# Mutations in a nanobody against a Bacillota DUF4279 protein

Target, a DUF4279 domain-containing protein from Bacillota: MDNTNVLVDFRIIGDNYNIQEITDILLIKPSRYWKSGDDILQTGRKYDCTEWIFSTGYEETLDISTQIKKIKSIFLEKSNQLVSLREKYNLKYCIEIVIKIENNAVPAIYLDSEIINFAAIIGATFDFDTYINF

Starting nanobody (VHH): QVQLQESGGGLVQAGGSLRLSCAASGRTSIIFIMGWFRQAPGTEREFVAAINRYDLDTYYADSVKGRFTISIDKAKNTVYLQMNSLKPEDTAVYYCAADLDRRLPGDFDYWGQGTQVTVSS

Backbone model:
Amino acid sequence: MDNTNVLVDFRIIGDNYNIQEITDILLIKPSRYWKSGDDILQTGRKYDCTEWIFSTGYEETLDISTQIKKIKSIFLEKSNQLVSLREKYNLKYCIEIVIKIENNAVPAIYLDSEIINFAAIIGATFDFDTYINF
Amino acid sequence: QVQLQESGGGLVQAGGSLRLSCAASGRTSIIFIMGWFRQAPGTEREFVAAINRYDLDTYYADSVKGRFTISIDKAKNTVYLQMNSLKPEDTAVYYCAADLDRRLPGDFDYWGQGTQVTVSS
Repeated sequence: MDNTNVLVDFRIIGDNYNIQEITDILLIKPSRYWKSGDDILQTGRKYDCTEWIFSTGYEETLDISTQIKKIKSIFLEKSNQLVSLREKYNLKYCIEIVIKIENNAVPAIYLDSEIINFAAIIGATFDFDTYINF
Repeated sequence: QVQLQESGGGLVQAGGSLRLSCAASGRTSIIFIMGWFRQAPGTEREFVAAINRYDLDTYYADSVKGRFTISIDKAKNTVYLQMNSLKPEDTAVYYCAADLDRRLPGDFDYWGQGTQVTVSS
């Protein structure tokens, strides 16, 4: 049986912005990206916004802090760049925490003052998305 | 990590039907979307169909809409592709794939070894 897994995404969301510029300024390669108006595969549907996404990938843990630490280690030092990019492109930032609960093992959910302050500085939201596999 | 194993390929006459299966094993709880791609010799791999295992939403390439149906048996971690009204153009190696991204199908992280489907006229 699988165990509880946690993933954290740092998402950069906007209408039309230059994906390569984000990558070049941050010096961080995204895990996934798409551009507004691109085809969603060959389904005939199109993306309605542009997103640049860095993902920690899933990790078995009962404490979300272990995955948030990875985001902090990469993005905290980029605060000035992130503020500048937000102003240039009118971006939205989102720190998304995905929790896949197995065997009723709910992880500790804790946000320290460092990540809270970082999110406030760059104007990021937190989004918790929880899935329970029965 | 995650292993995907396809089955059900073979030779079929145009107008016929085949059903492909893909069984997932390993850390299957991290899979959000399972799907199928295909590749004919000398072409790029193309998307065929996908299903989100949580909300059961389905996605189809325009070239297969109305002819192919994707479904899932969550208890067996197995996805099926029912292919009806097959055409010679459907001849390809069909690959099962798994995507961990809960938003929309995009980059698939895990791939099977492929199963050959040949449609003769």

The site lay across the target's strands and the loops around them. The strands presented acidic D9, E96 and D129, basic R11, R32 and K100, and nonpolar surface at V98 and Y131. In the starting design, the nanobody's CDR1 and CDR2 gathered around target K100, CDR3 reached the acidic residues and R32, and the framework lay against the target loop running from I40 to Y47.

Residues are numbered sequentially along each chain, not by an antibody scheme. All structures and outcomes here were computed from a structural model: they are plausible predictions that no measurement has checked.

## 1. Y59V

Y59, in the nanobody's CDR2, rested against target loop residues T43 and R45. Replacing it with valine was computed to be unfavorable, and the starting design was retained.

The variant could not be placed reliably on the target, so its contacts were unknown. Valine may have been too short to replace the broad surface that the tyrosine ring offered this loop.

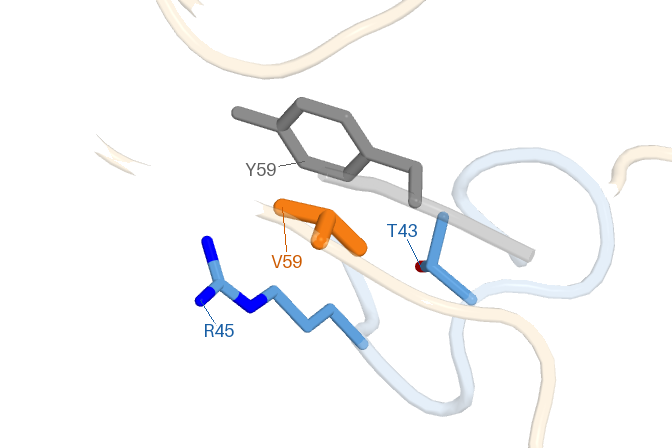
Y59V beside target T43 and R45, with the old side chain in gray, the new one in orange and target residues in blue. Each close-up shows one of several predicted models, with close polar atoms joined by dashes; the description keeps to bonds found in a majority of the models.

## 2. G106D

G106 in CDR3 only grazed target R32, L41 and Y47. Aspartate here was computed to be about neutral relative to the starting design and was not carried forward.

D106 still brushed L41 and Y47. Nearby, nanobody R103 gained packing with target W34, and L104 gained packing with target L41 and a backbone hydrogen bond to Y47. Nanobody I30, however, lost its packing with target N5. These shifts may have offset each other, while the new carboxylate found no partner.

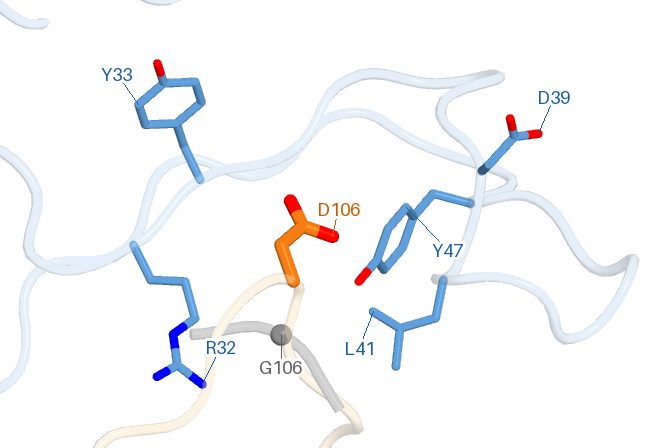
G106D with target R32, Y33, D39, L41 and Y47.

## 3. D99L

D99 in CDR3 made only marginal contact with target R32. The mutation to leucine was computed to be favorable, and this variant became the best design so far.

L99 was just as marginal a contact, and the gains appeared further along the loop: R103 settled against target R11 and W34, and L104 against target L41. The benefit was therefore probably indirect. A nonpolar residue at the base of CDR3 may have supported a loop shape that fitted the target better.

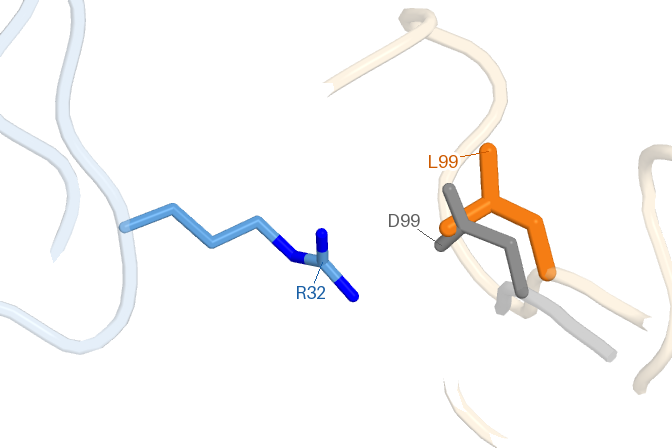
D99L beside target R32.

## 4. D109T

In the design carrying D99L, CDR3 residue D109 formed a salt bridge with target R32. Threonine in its place was computed to be unfavorable, so the aspartate stayed.

No dependable model of the complex emerged. Threonine can form hydrogen bonds but has no charge to complement an arginine, making loss of the salt bridge the likely cause.

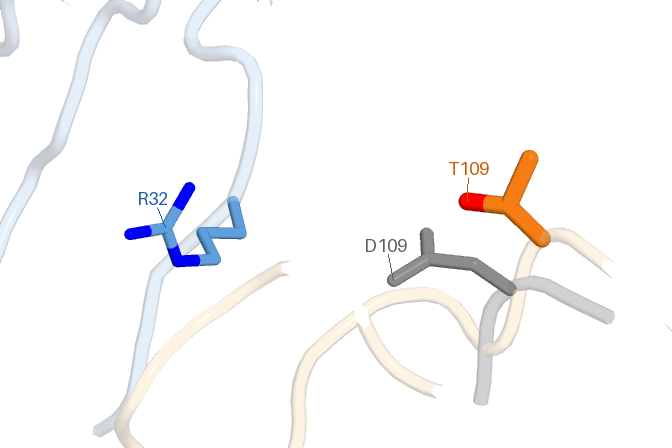
D109T beside target R32.

## 5. L104V

L104 in CDR3 lay against target I40 and L41, and its backbone formed a hydrogen bond with Y47. Shortening it to valine was computed to be unfavorable, and leucine was kept.

The variant's position on the target was uncertain. Valine is also hydrophobic, but it is one carbon smaller and branches next to the backbone, so it may have failed to reach the two nonpolar target side chains.

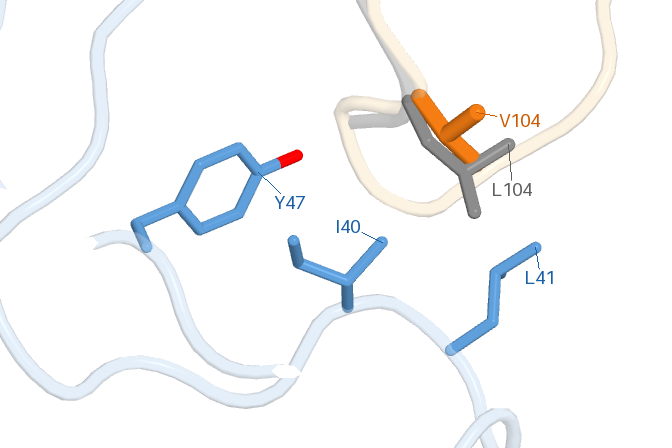
L104V with target I40, L41 and Y47.

## 6. Y59R

In the best design so far, CDR2 residue Y59 only skimmed target R45. The mutation to arginine was computed to be unfavorable and was dropped.

The prediction gave no trustworthy pose from which to read contacts. Repulsion from R45 could have contributed, but uncharged valine had also fared poorly. The simpler inference was that the aromatic ring mattered more than its light contact suggested.

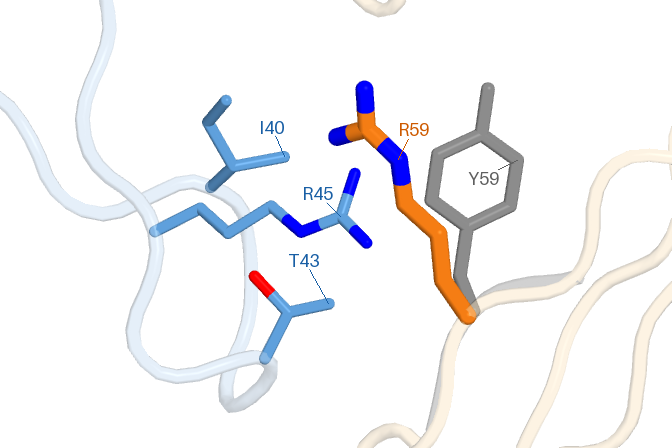
Y59R laid onto the earlier design's pose, with target I40, T43 and R45.

## 7. S29F

S29 in CDR1 sat against target D2 and E102. Its side chain formed a hydrogen bond with D2, and its backbone did so with D2 and K100. Phenylalanine here was computed to be unfavorable, leaving the best design so far unchanged.

The model could not settle on a placement for this variant. The mutation removed a hydroxyl and put a large nonpolar ring among charged side chains, which probably disturbed the close approach needed for the backbone bonds as well.

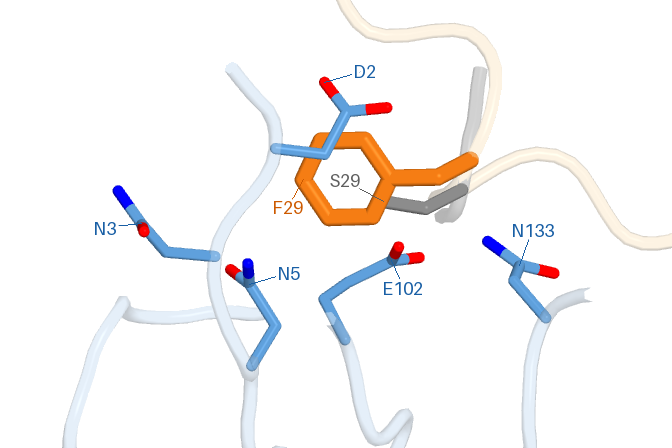
S29F with target D2, N3, N5, E102 and N133.

## 8. I30L

I30 in CDR1 packed against target N5 and Y58 and made a backbone hydrogen bond to K100. The exchange for leucine was computed to make little difference, and isoleucine remained.

L30 preserved all of these contacts. The two isomers apparently offered an equivalent nonpolar surface despite their different branching.

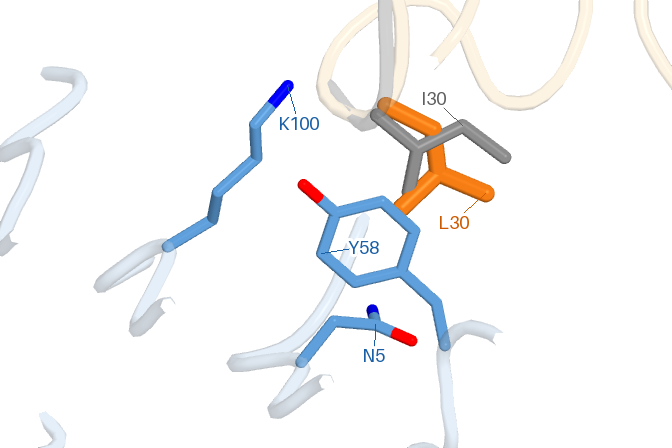
I30L with target N5, Y58 and K100.

## 9. F32H

F32 in CDR1 lay on the target's strands, against V98, K100 and Y131. Histidine at this position was computed to be strongly favorable, making F32H/D99L the best design so far.

H32 kept the packing with Y131 and formed a hydrogen bond with K100, while no longer packing against V98 or K100. Elsewhere, nanobody Y54 gained a hydrogen bond to target N133, and R102 gained packing with target D129 and Y131. Histidine probably suited this partly polar spot because it retains a flat ring while adding a nitrogen that can accept a hydrogen bond from lysine. Its smaller size may also have let its neighbors settle closer.

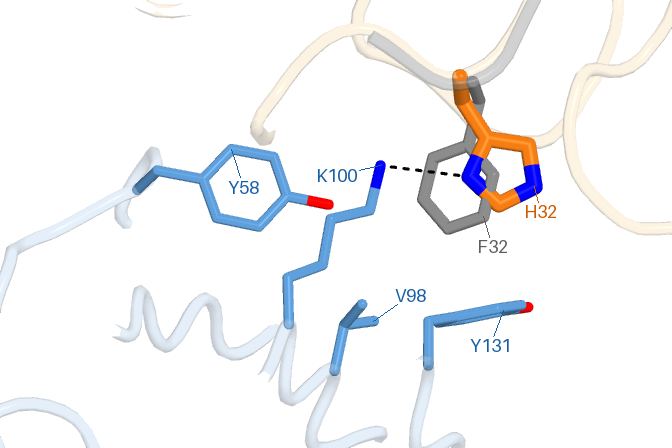
F32H with target Y58, V98, K100 and Y131.

## 10. N52D

N52 in CDR2 had no consistent contact with the target. Changing it to aspartate was computed to be roughly neutral, and the mutation was not adopted.

D52 likewise found no lasting partner. A close approach between the like charges of nanobody R102 and target R11 disappeared, but without evident benefit. The position seemed too far from the target for its charge to matter much.

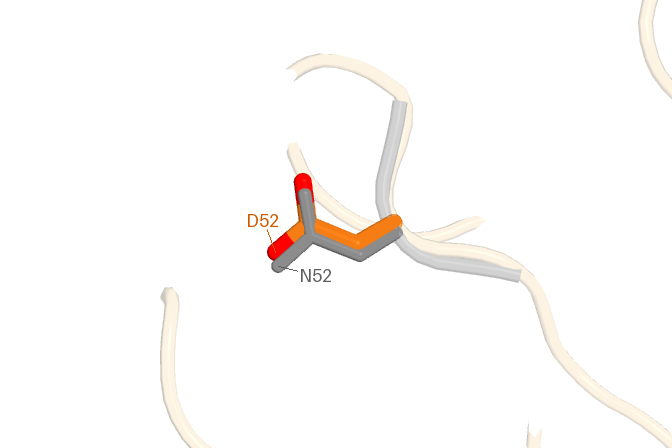
N52D, with no target residue near enough to be drawn.

## 11. F108L

F108 in CDR3 made only glancing contact with target L41. The mutation to leucine was computed to be strongly unfavorable, so phenylalanine was retained.

L108 had no stable target contact, and CDR2 lost both the hydrogen bond from Y54 to target N133 and the packing of Y59 against target R45. The light contact with L41 hardly explained so large an effect. The ring may instead have braced CDR3 against the nanobody's own framework, helping to position the wider binding surface.

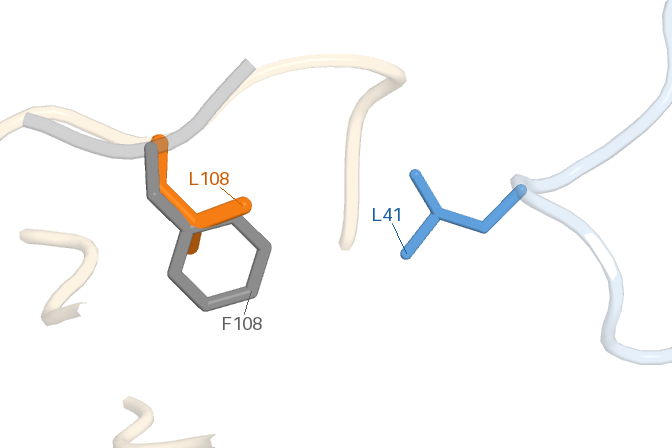
F108L beside target L41.

## 12. I30V

I30 in CDR1 still rested on target N5 and Y58. With valine there, the design was computed to be about as good as before, and the mutation was set aside.

V30 touched the same two residues. Together with the leucine variant, this suggested that the position accepted aliphatic side chains of somewhat different size and shape.

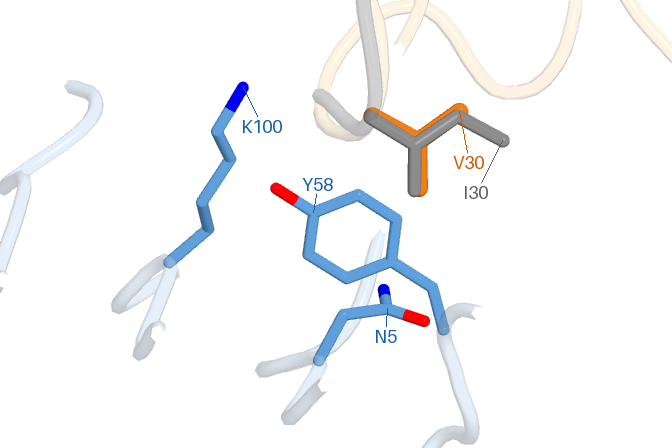
I30V with target N5, Y58 and K100.

## 13. P105V

P105 in CDR3 leaned on target R32. Replacing it with valine was computed to be favorable, and F32H/D99L/P105V became the best design so far.

V105 packed against both R32 and W34, and the backbone of nanobody D107 gained a hydrogen bond to R32. Valine's methyl groups probably suited the tryptophan ring and the aliphatic stem of the arginine. Releasing proline's constraint on the backbone may also have allowed the loop to form the new bond.

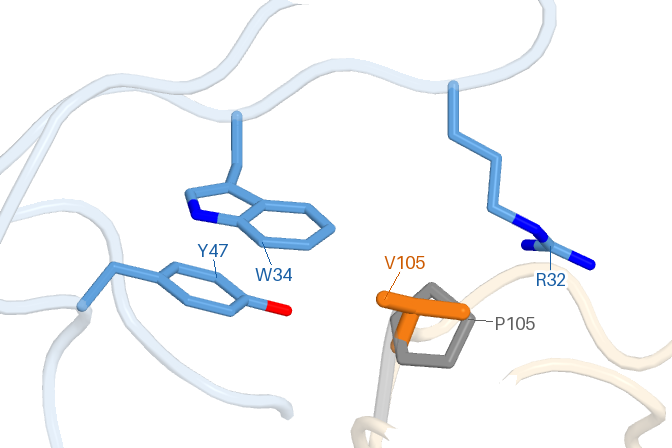
P105V with target R32, W34 and Y47.

## 14. L104N

L104, now next to V105 in CDR3, still contacted target I40 and L41 and made its backbone hydrogen bond to Y47. Asparagine here was computed to be strongly unfavorable and was not kept.

N104 left those partners, forming a hydrogen bond with target R11 and lying against R32 and W34. Nanobody I30 and H32 gained contacts with target K100, and the L100 backbone bonded to target Y58. Meanwhile, T28 and Y54 lost hydrogen bonds to target D2 and N133, respectively, and Y59 lost its packing with target R45. Removing the hydrophobic anchor seemed to shift the whole interface, at a cost the new contacts did not repay.

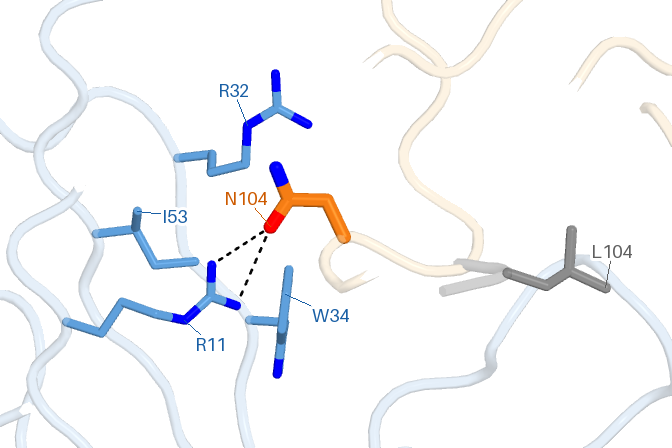
L104N, with the old nanobody laid onto the new pose, beside target R11, R32, W34 and I53.

## 15. N52D

In the design that included P105V, CDR2 residue N52 still had no regular partner on the target. Aspartate was again computed to have no appreciable effect, and asparagine stayed.

D52 made no steady contact either, which supported the view that this position lay outside the working interface.

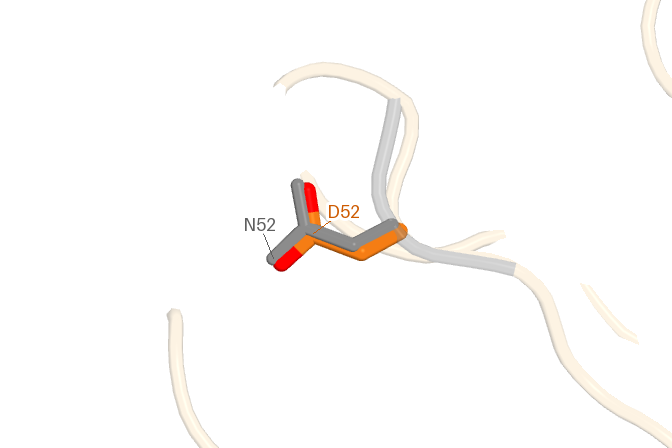
N52D, with no target residue within drawing distance.

## 16. G106P

G106 in CDR3 lightly touched target L41. Proline at this position was computed to be about neutral and was not carried forward.

P106 packed more fully against L41, but the added contact brought no clear gain. Since both aspartate and proline were tolerated, the loop probably did not depend on glycine's flexibility here.

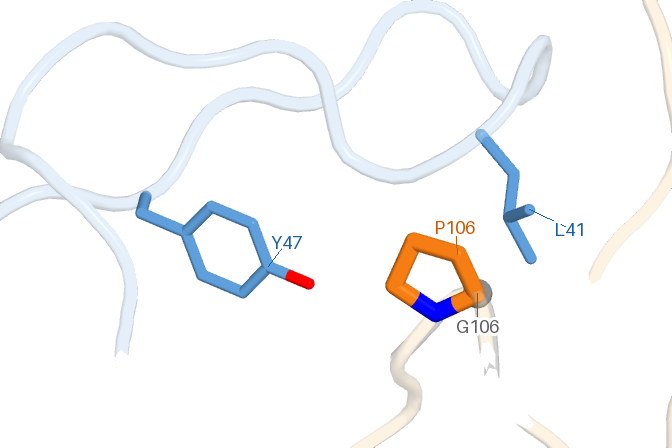
G106P with target L41 and Y47.

## 17. L104K

In the best design so far, L104 joined CDR3 to target I40 and L41 through its side chain and to Y47 through its backbone. The mutation to lysine was computed to be strongly unfavorable, and leucine remained.

K104 lay against target R32 and W34 instead, and V105 took over the backbone bond to Y47. New hydrogen bonds linked nanobody I30 and R102 to target K100 and Y131, respectively. However, nanobody F47 and Y59 lost their packing with target T43 and R45, and Y54 lost its bond to target N133. Taken with valine and asparagine, this suggested that the I40 and L41 patch needed both leucine's reach and its nonpolar tip.

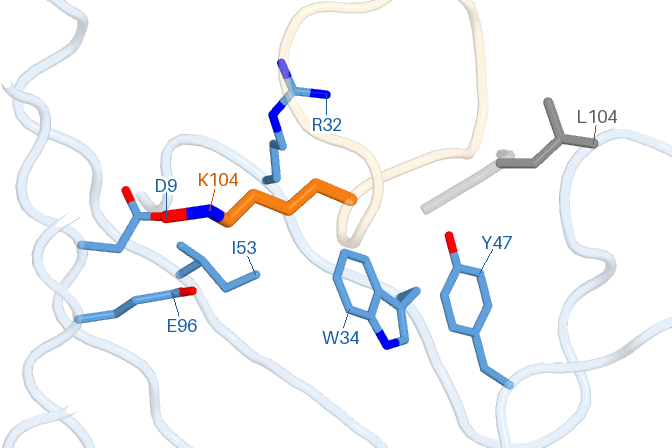
L104K, with the old nanobody laid onto the new pose, beside target D9, R32, W34, Y47, I53 and E96.

## 18. R102P

R102 in CDR3 formed salt bridges with target E96 and D129 and packed against them, V98 and Y131. Substituting proline was computed to be unfavorable, so arginine was kept.

P102 retained only a faint contact with Y131, and neighboring R103 lost a salt bridge with target E51. Proline has neither the length nor the charge to engage the acidic patch, which likely explained the result. Its rigid backbone may also have displaced R103.

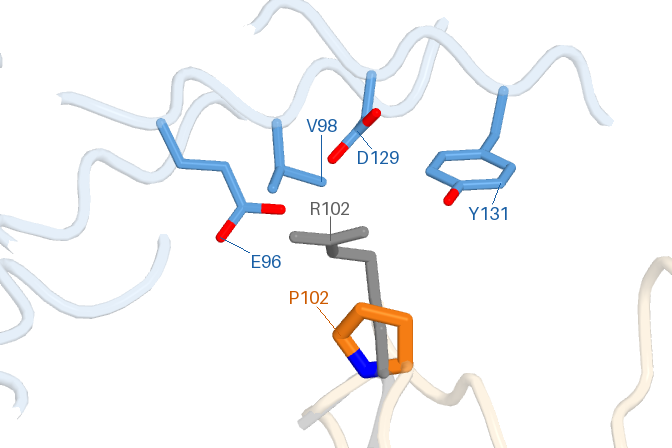
R102P with target E96, V98, D129 and Y131.

## The final design

The best design overall was F32H/D99L/P105V. It was computed to be far more favorable than the starting nanobody, and its interface was predicted with confidence.

Final sequence: QVQLQESGGGLVQAGGSLRLSCAASGRTSIIHIMGWFRQAPGTEREFVAAINRYDLDTYYADSVKGRFTISIDKAKNTVYLQMNSLKPEDTAVYYCAALLDRRLVGDFDYWGQGTQVTVSS

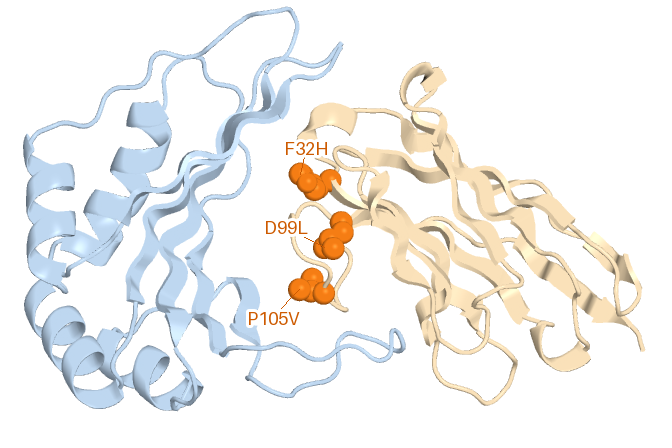
The whole final complex, with the target in pale blue, the nanobody in pale orange and the F32H/D99L/P105V side chains as orange spheres.

## What this target wants from a binder

The predictions favored a CDR3 that matched both the charged and the nonpolar parts of the site. Nanobody R102 paired with target E96 and D129, R103 with target D9 and E51, and acidic D101 and D109 with target R32. Leucine at 104 covered target I40 and L41, while valine at 105 covered R32 and W34. Nanobody L99 and F108 were preferred despite little direct contact, possibly as supports for the loop.

Outside CDR3, the predictions favored small, polar serine at 29 beside target D2, histidine at 32 against target K100 and Y131, and tyrosine at 59 near target R45. Nanobody Y54 and the framework residues F47, D62 and K65 also made contacts but were not varied. Positions 30, 52 and 106 tolerated the mutations tried without improving.

The predictions argued most strongly against asparagine or lysine at nanobody position 104 and against trading the ring at 108 for leucine. They also disfavored shortening L104, placing a bulky ring at 29, replacing Y59 with valine or arginine, and giving up the salt bridges of R102 or D109.